Researcher: The target is a glutathione peroxidase from flowering plants (Mesangiospermae): MHFTNWISLVFIALAVFFYYYSSPPFFGNNMAEETPKSVYDFTVKDIRGNDVNLGDYRGKVLLIVNVASKCGLTSSNYKELNVLYEKYKNQGFEILAFPCNQFAGQEPGTNKEIQEVACTTFKAEFPIFDKVEVNGKNAAPLYQFLKSQKGGYVIDAIKWNFTKFVVNREGKVVERYSPTTSPLKIEKDIQSLLASA

The starting design is an 80-residue minibinder: DEIYEKLEKMVKELYKFMDKVVEMSIEKLIEKMKKVINDLEKAIEKDDPEEAIKDILMLAIILLFLLDKLEEKKKEEEEQ

Predicted complex (target, then binder):
């Protein structure tokens, strides 16, 4: 049993852990700041597979969230996201939801199944996009950008389902919220950004 | 084989643990940390490195989300 040695088991466990979080800058983010960009430089796929340039959301405050249908956080997050959306959608607020299966396989379905669950079971009226990866070499360019603009506490990798990024009316990423932060706790930041003309 | 099966089981247990931990309050995270520290002590006493590694990874997971919640609490206090 080659791997019964304590040191070998520690390295294997760390390798598995980092594999699932894919290249996290564990010791901080020291990247040189690039020429300023905004979320409007990115094109994503909607849930039907059509290209959507995020410049279509210019002037709106955006909440960008990676979602999953089969997570313990799913019901509470969708409920609170719906509250925020209903309250602020007519004031220039938009929620952009990106399904992601990288966290315990909790979004395994097709786009059709994901949309049906989100709309029928969880009553979401905000846009739901094509399933993406958020970590690793195949992470969506939008998520590579989001992470480069706002790293996480300790590590920059997306930690779990329902990580939130807040984008101001100019397309600049201004804040990132851990999965542990419920959507309603973000409301004051949303109000402040909406009030900024 | 046996090594692959043990690794797969550990990964599944860690994911299940993460799913619970992300919902916990600061008080419950501290309580869980104490329990996992106790389990680690027992694993070391039994010379059970597989359990000890799992317990260390569980502690890392708890700390990752506890630090997030403490930072969130600090921000809320500064807004008042």
């Amino acid at each position: 049993m080659h791997f019964t040695n304590w040191i070998s088991l520690v390295f294997i466990a760390l390798a598995v852990f980092f594999y699932y979080y894919s290249s996290p800058p564990f010791f901080g983010n020291n990247m040189a700041e690039e020429t300023p960009k905004s979320v409007y430089d990115f094109t994503v796929k909607d849930i039907r597979g059509n290209d959507v340039n995020l410049g279509d959301y210019r002037g709106k405050v955006l909440l960008i969230v990676n979602v999953a249908s089969k997570c313990g956080l799913t019901s509470s997050n969708y409920k609170e996201l719906n509250v925020l959306y209903e309250k602020y959608k007519n004031q220039g607020f938009e929620i952009l939801a990106f399904p992601c299966n990288q966290f315990a396989g909790q979004e395994p379905g097709t786009n059709k199944e994901i949309q049906e669950v989100a709309c029928t079971t969880f009553k979401a009226e905000f846009p739901i996009f094509d399933k993406v990866e958020v970590n690793g070499k195949n992470a969506a360019p939008l998520y590579q950008f989001l992470k480069s603009q706002k790293g996480g506490y300790v590590i920059d990798a997306i930690k779990w389902n329902f990580t939130k990024f807040v984008v101001n009316r100019e397309g600049k990423v201004v804040e990132r919220y851990s999965p542990t932060t419920s959507p309603l706790k973000i409301e004051k930041d949303i109000q402040s950004l909406l009030a900024s003309a | 084989d046996e090594i692959y099966e043990k690794l797969e089981k550990m990964v599944k247990e860690l994911y299940k643990f993460m799913d619970k931990v992300v919902e916990m309050s600061i008080e419950k995270l501290i309580e869980k940390m104490k329990k996992v520290i106790n389990d680690l002590e027992k694993a070391i006493e039994k010379d059970d490195p597989e359990e000890a590694i799992k317990d260390i990874l569980m502690l890392a997971i708890i700390l990752l989300f506890l630090l997030d919640k403490l930072e969130e609490k600090k921000k809320e206090e500064e807004e008042q």

How does it sit?

Modeller: Every structure and binding verdict here is a prediction from a modelled interface, not a measurement. Binder helix 1 lies against target Y20, W160, G72 and L73. Helix 3 runs from the target's hydrophobic N-terminal helix to the loops around its K159 and T180, with salt bridges to target K159, E175 and K185.

Researcher: Is M18T, in helix 1, an upgrade?

Modeller: Yes, a predicted upgrade, and it becomes the parent for the next trial. Methionine rests against target Y21 and W160. The smaller threonine keeps W160 and hydrogen-bonds to target Y20, which may outweigh losing Y21 and the salt bridge from binder E72 to target K185.

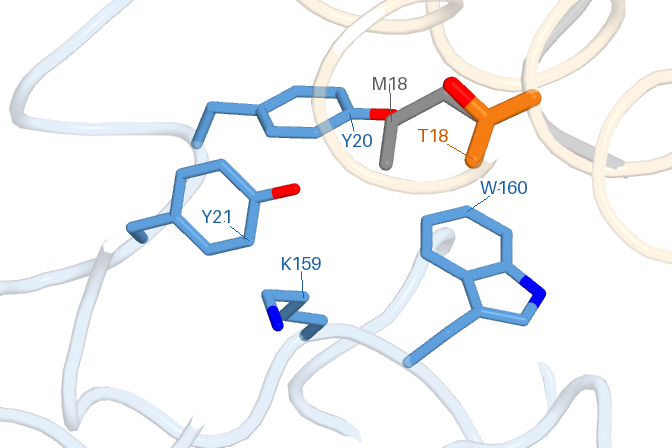
M18T beside target Y20, Y21 and W160, with the old side chain gray, the new one orange and target residues blue. These views use one predicted model apiece and draw its polar contacts as dashes; the text goes by what most predictions agree on, which may be fewer bonds.

Researcher: Should E23Q+I44M+L67A, one change per helix, go into affinity maturation?

Modeller: Yes; the set is predicted to boost binding and is carried forward. Position 23 still meets target G72 and L73, 67 still meets target Y153, and 44 has no steady partner before or after. Binder I53 gains target I12, but no single change can take the credit.

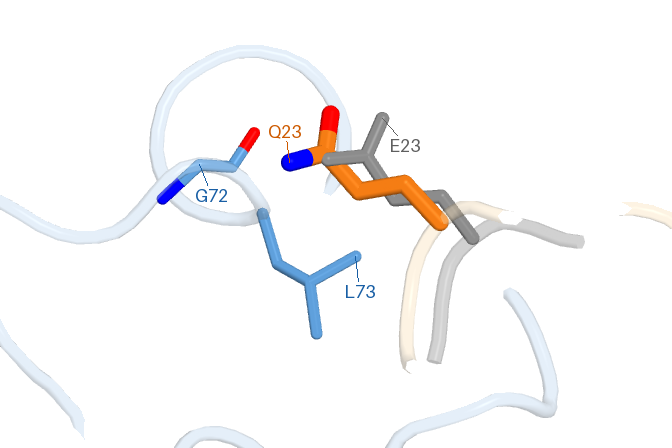
E23Q beside target G72 and L73.

Researcher: Is V22L+E72D+K75Y a stronger binder than the parent, or a weaker one?

Modeller: A weaker one, by prediction. Leucine keeps valine's contacts with target L73 and W160. In helix 3, the shorter D72 trades the parent's salt bridge to target K185 for hydrogen bonds to T180 and T181, while Y75 loses a faint contact with target E175. The bridge may matter, but this trial doesn't isolate it.

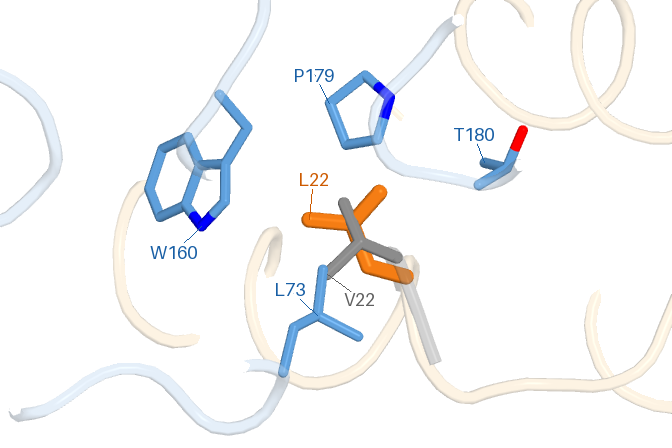
V22L beside target L73, W160 and P179.

Researcher: Is F65T, in helix 3, an upgrade?

Modeller: No, a predicted downgrade. Phenylalanine spreads across target K159, P179 and T180, whereas threonine only grazes T180. Binder D68 also loses its hydrogen bond to target S178. New packing elsewhere apparently cannot replace the ring.

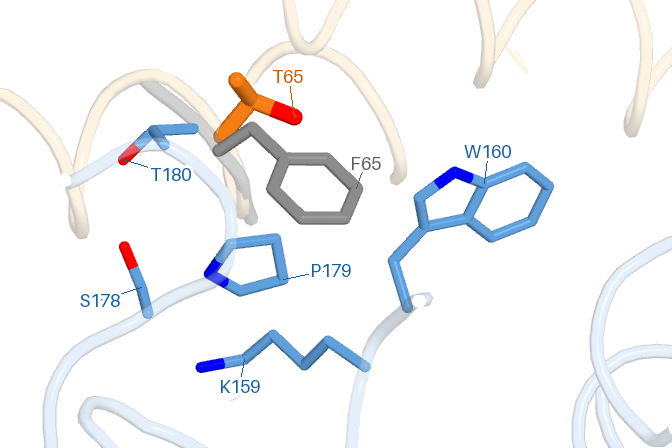
F65T beside target K159, S178, P179 and T180.

Researcher: Should F65D go into affinity maturation?

Modeller: No; it is predicted to undermine binding severely. Aspartate likewise just brushes target T180, and binder D68 loses the same hydrogen bond. Putting a charge where a nonpolar ring fits probably adds to the cost, even with target K159 nearby.

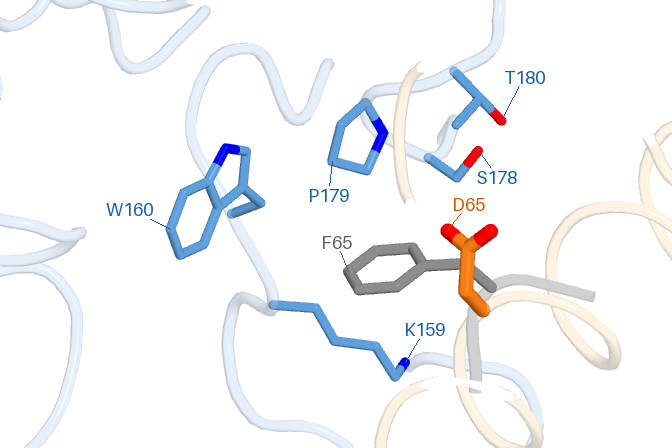
F65D beside target K159, S178, P179 and T180.

Researcher: Does Y15E, in helix 1, make a stronger binder or a weaker one?

Modeller: A stronger one in the model, and it becomes the parent. Glutamate keeps tyrosine's contacts with target Y20, A104 and W160, and adds hydrogen bonds to Y20 and the A104 backbone. These plausibly more than repay the loss of binder T18's bond to Y20.

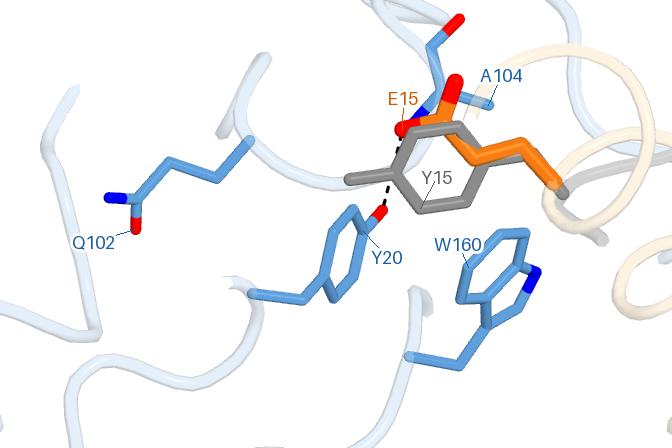
Y15E beside target Y20, A104 and W160.

Researcher: Is V11A, one helical turn away, an upgrade?

Modeller: No, a computed downgrade. Valine leans on target Y20, while alanine holds no steady contact, probably because a lone methyl group cannot reach the ring.

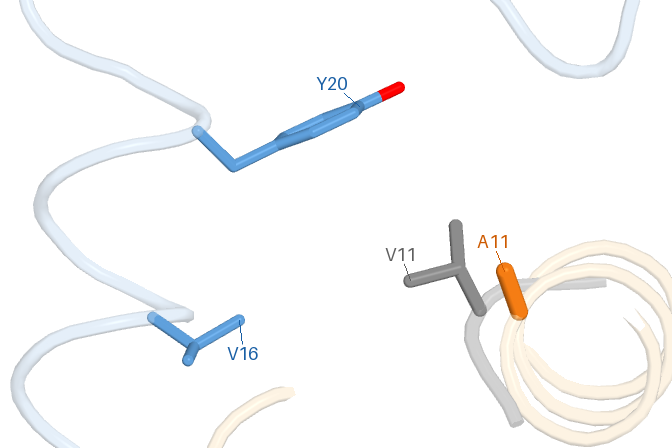
V11A beside target V16 and Y20.

Researcher: Should E72H go into affinity maturation?

Modeller: No; predicted binding falls sharply. Glutamate touches target T181 and pairs with K185, a charge pairing that a mostly neutral histidine cannot supply. That explanation is an inference, since the variant cannot be placed reliably on the target.

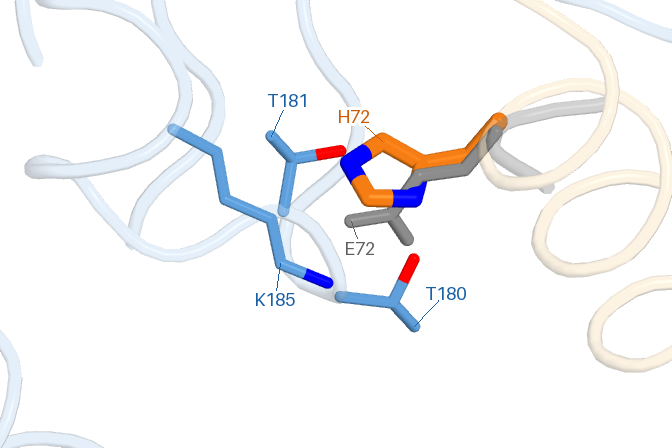
E72H laid onto the parent's pose, beside target T180, T181 and K185.

Researcher: Is E15D stronger or weaker than the parent?

Modeller: Weaker, as modelled. Aspartate keeps the charge, the hydrogen bond to target Y20 and contact with A104. It loses the A104 backbone bond and the packing against target Y20 and W160, suggesting that glutamate's extra methylene provides useful reach.

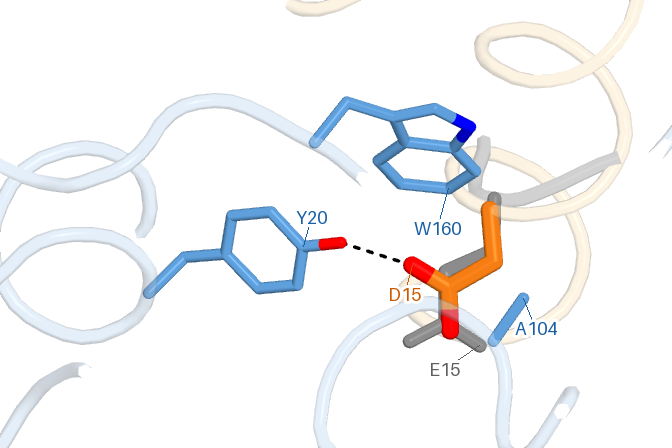
E15D beside target Y20, A104 and W160.

Researcher: Is E15D+I53V+L64F an upgrade?

Modeller: No, a large predicted downgrade. D15 now touches only target A104. In helix 3, V53 keeps target L9 but loses I12. Leucine at 64 nestles against target V154, I155 and K159, whereas phenylalanine merely skims K159, perhaps because its shape fits poorly. All three positions lose contacts, so the blame cannot be assigned to one.

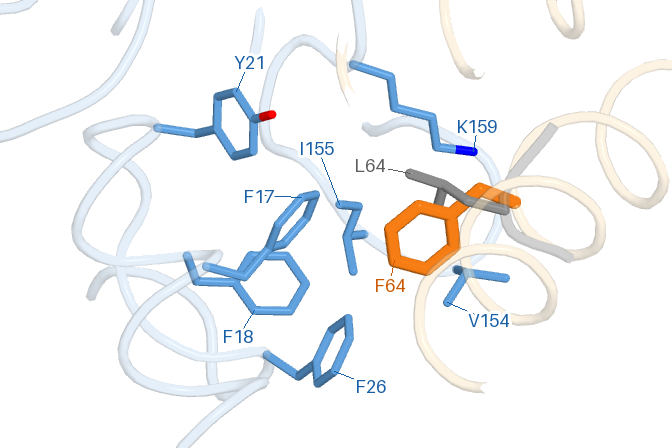
L64F beside target F17, V154, I155 and K159.

Researcher: Should M44L+L64V+E71D go into affinity maturation?

Modeller: No; the set is expected to weaken binding greatly. In this parent, M44 touches target W6 and E71 touches target Y153, and both replacements keep those partners. The shorter V64 loses target V154 and I155, and binder E15 lets go of target Y20. Position 64 is a suspect, though not isolated here.

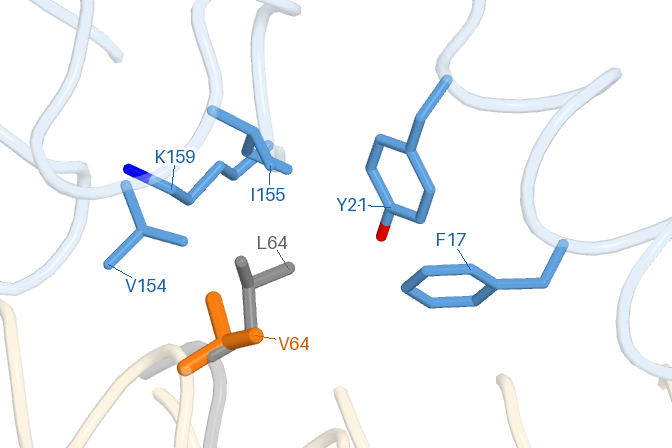
L64V beside target V154, I155 and K159.

Researcher: Does L64D alone give a stronger binder or a weaker one?

Modeller: A far weaker one, by prediction. Aspartate gains a salt bridge to target K159 but abandons V154 and I155. Binder E15 and D19 also lose hydrogen bonds to target Y20 and G72, respectively. A charge pair seems a poor substitute for leucine on this hydrophobic patch.

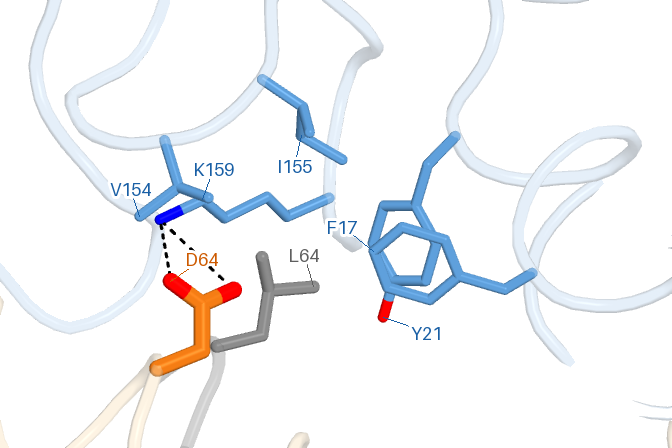
L64D beside target V154, I155 and K159.

Researcher: Is F65H an upgrade?

Modeller: No, a steep downgrade in the model. Histidine keeps target K159 but loses P179 and T180, and binder D68 again loses its bond to target S178. A smaller, more polar ring apparently cannot do phenylalanine's job.

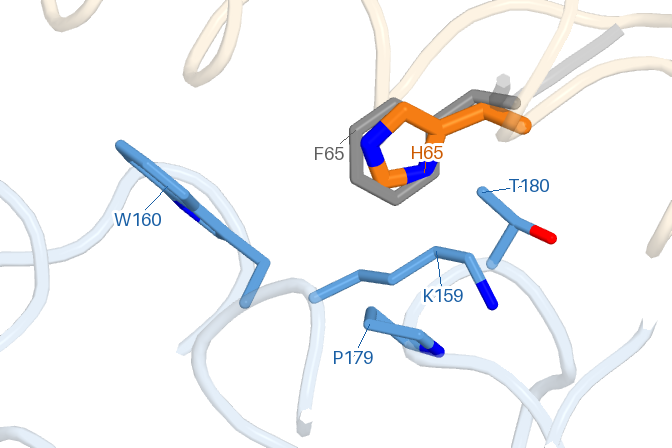
F65H beside target K159, P179 and T180.

Researcher: Should M44I, restoring the starting residue in helix 2, go into affinity maturation?

Modeller: No; it is predicted to undermine binding. Methionine reaches target W6, whereas the branched isoleucine finds no steady partner, and binder I53 loses target I12. This suggests that methionine contributes to the earlier three-change gain.

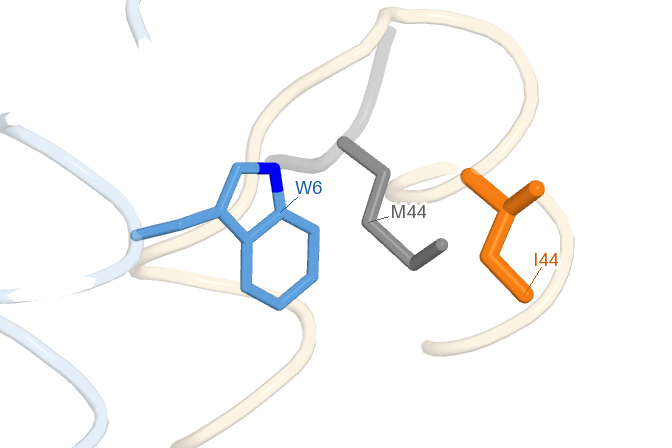
M44I beside target W6.

Researcher: Is D19M+P49V+K69E stronger or weaker than the parent?

Modeller: Much weaker, as computed. In the parent, D19 hydrogen-bonds to target Q106 and the G72 backbone, P49 grazes target L9, and K69 rests on target T180. Methionine is ill suited to those hydrogen bonds, but with three changes and no trustworthy placement of the variant, the cause stays open.

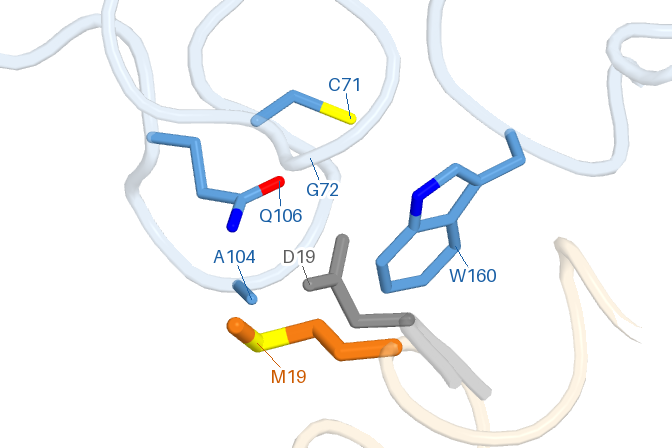
D19M beside target G72, Q106 and W160.

Researcher: Is P49R, at the start of helix 3, an upgrade?

Modeller: No, more of a predicted sidegrade, so the parent stays. Arginine settles against target L9, which proline hardly reaches, and binder A52 and L57 gain packing. Binder E72 loses its salt bridge to target K185, so the effects may cancel.

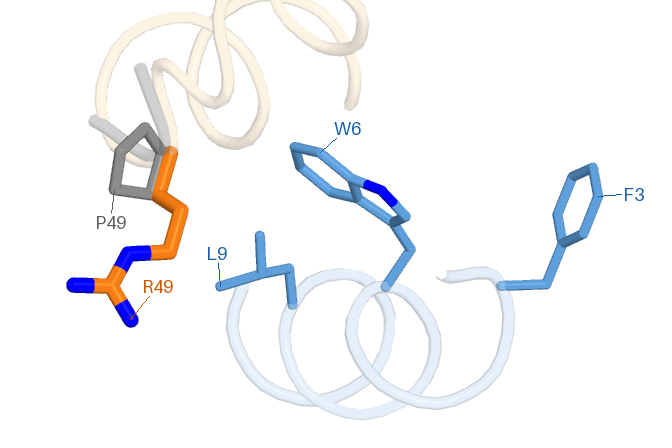
P49R beside target F3, W6 and L9.

Researcher: Which design is best overall?

Modeller: The one carrying Y15E+M18T+E23Q+I44M+L67A. It is predicted to bind far better than the start, with a confidently modelled interface. Its sequence is: DEIYEKLEKMVKELEKFTDKVVQMSIEKLIEKMKKVINDLEKAMEKDDPEEAIKDILMLAIILLFLADKLEEKKKEEEEQ

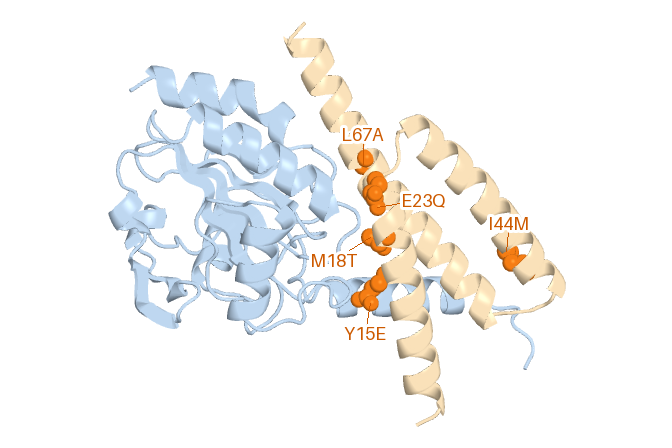
The final complex, with the target pale blue, the binder pale orange and side chains that differ from the start as orange spheres.

Researcher: What does this target want from a binder?

Modeller: On helix 1, the predictions favor valine at 11 against target Y20, threonine at 18 against target W160, and glutamate at 15, long enough to hydrogen-bond to both Y20 and the target's A104 backbone. Binder D19 adds hydrogen bonds, though it is never changed alone. On helix 2, they favor flexible methionine at 44, reaching target W6.

On helix 3, they favor leucine at 64 against target V154 and I155, and phenylalanine at 65 across target K159, P179 and T180. Nearby, the binder's acidic D68 and E72 pair with target K159 and K185. The predictions argue against shortening 11 or 15, replacing the glutamate at 72 with histidine, or putting polar or charged side chains at 64 and 65, even when a new salt bridge is on offer.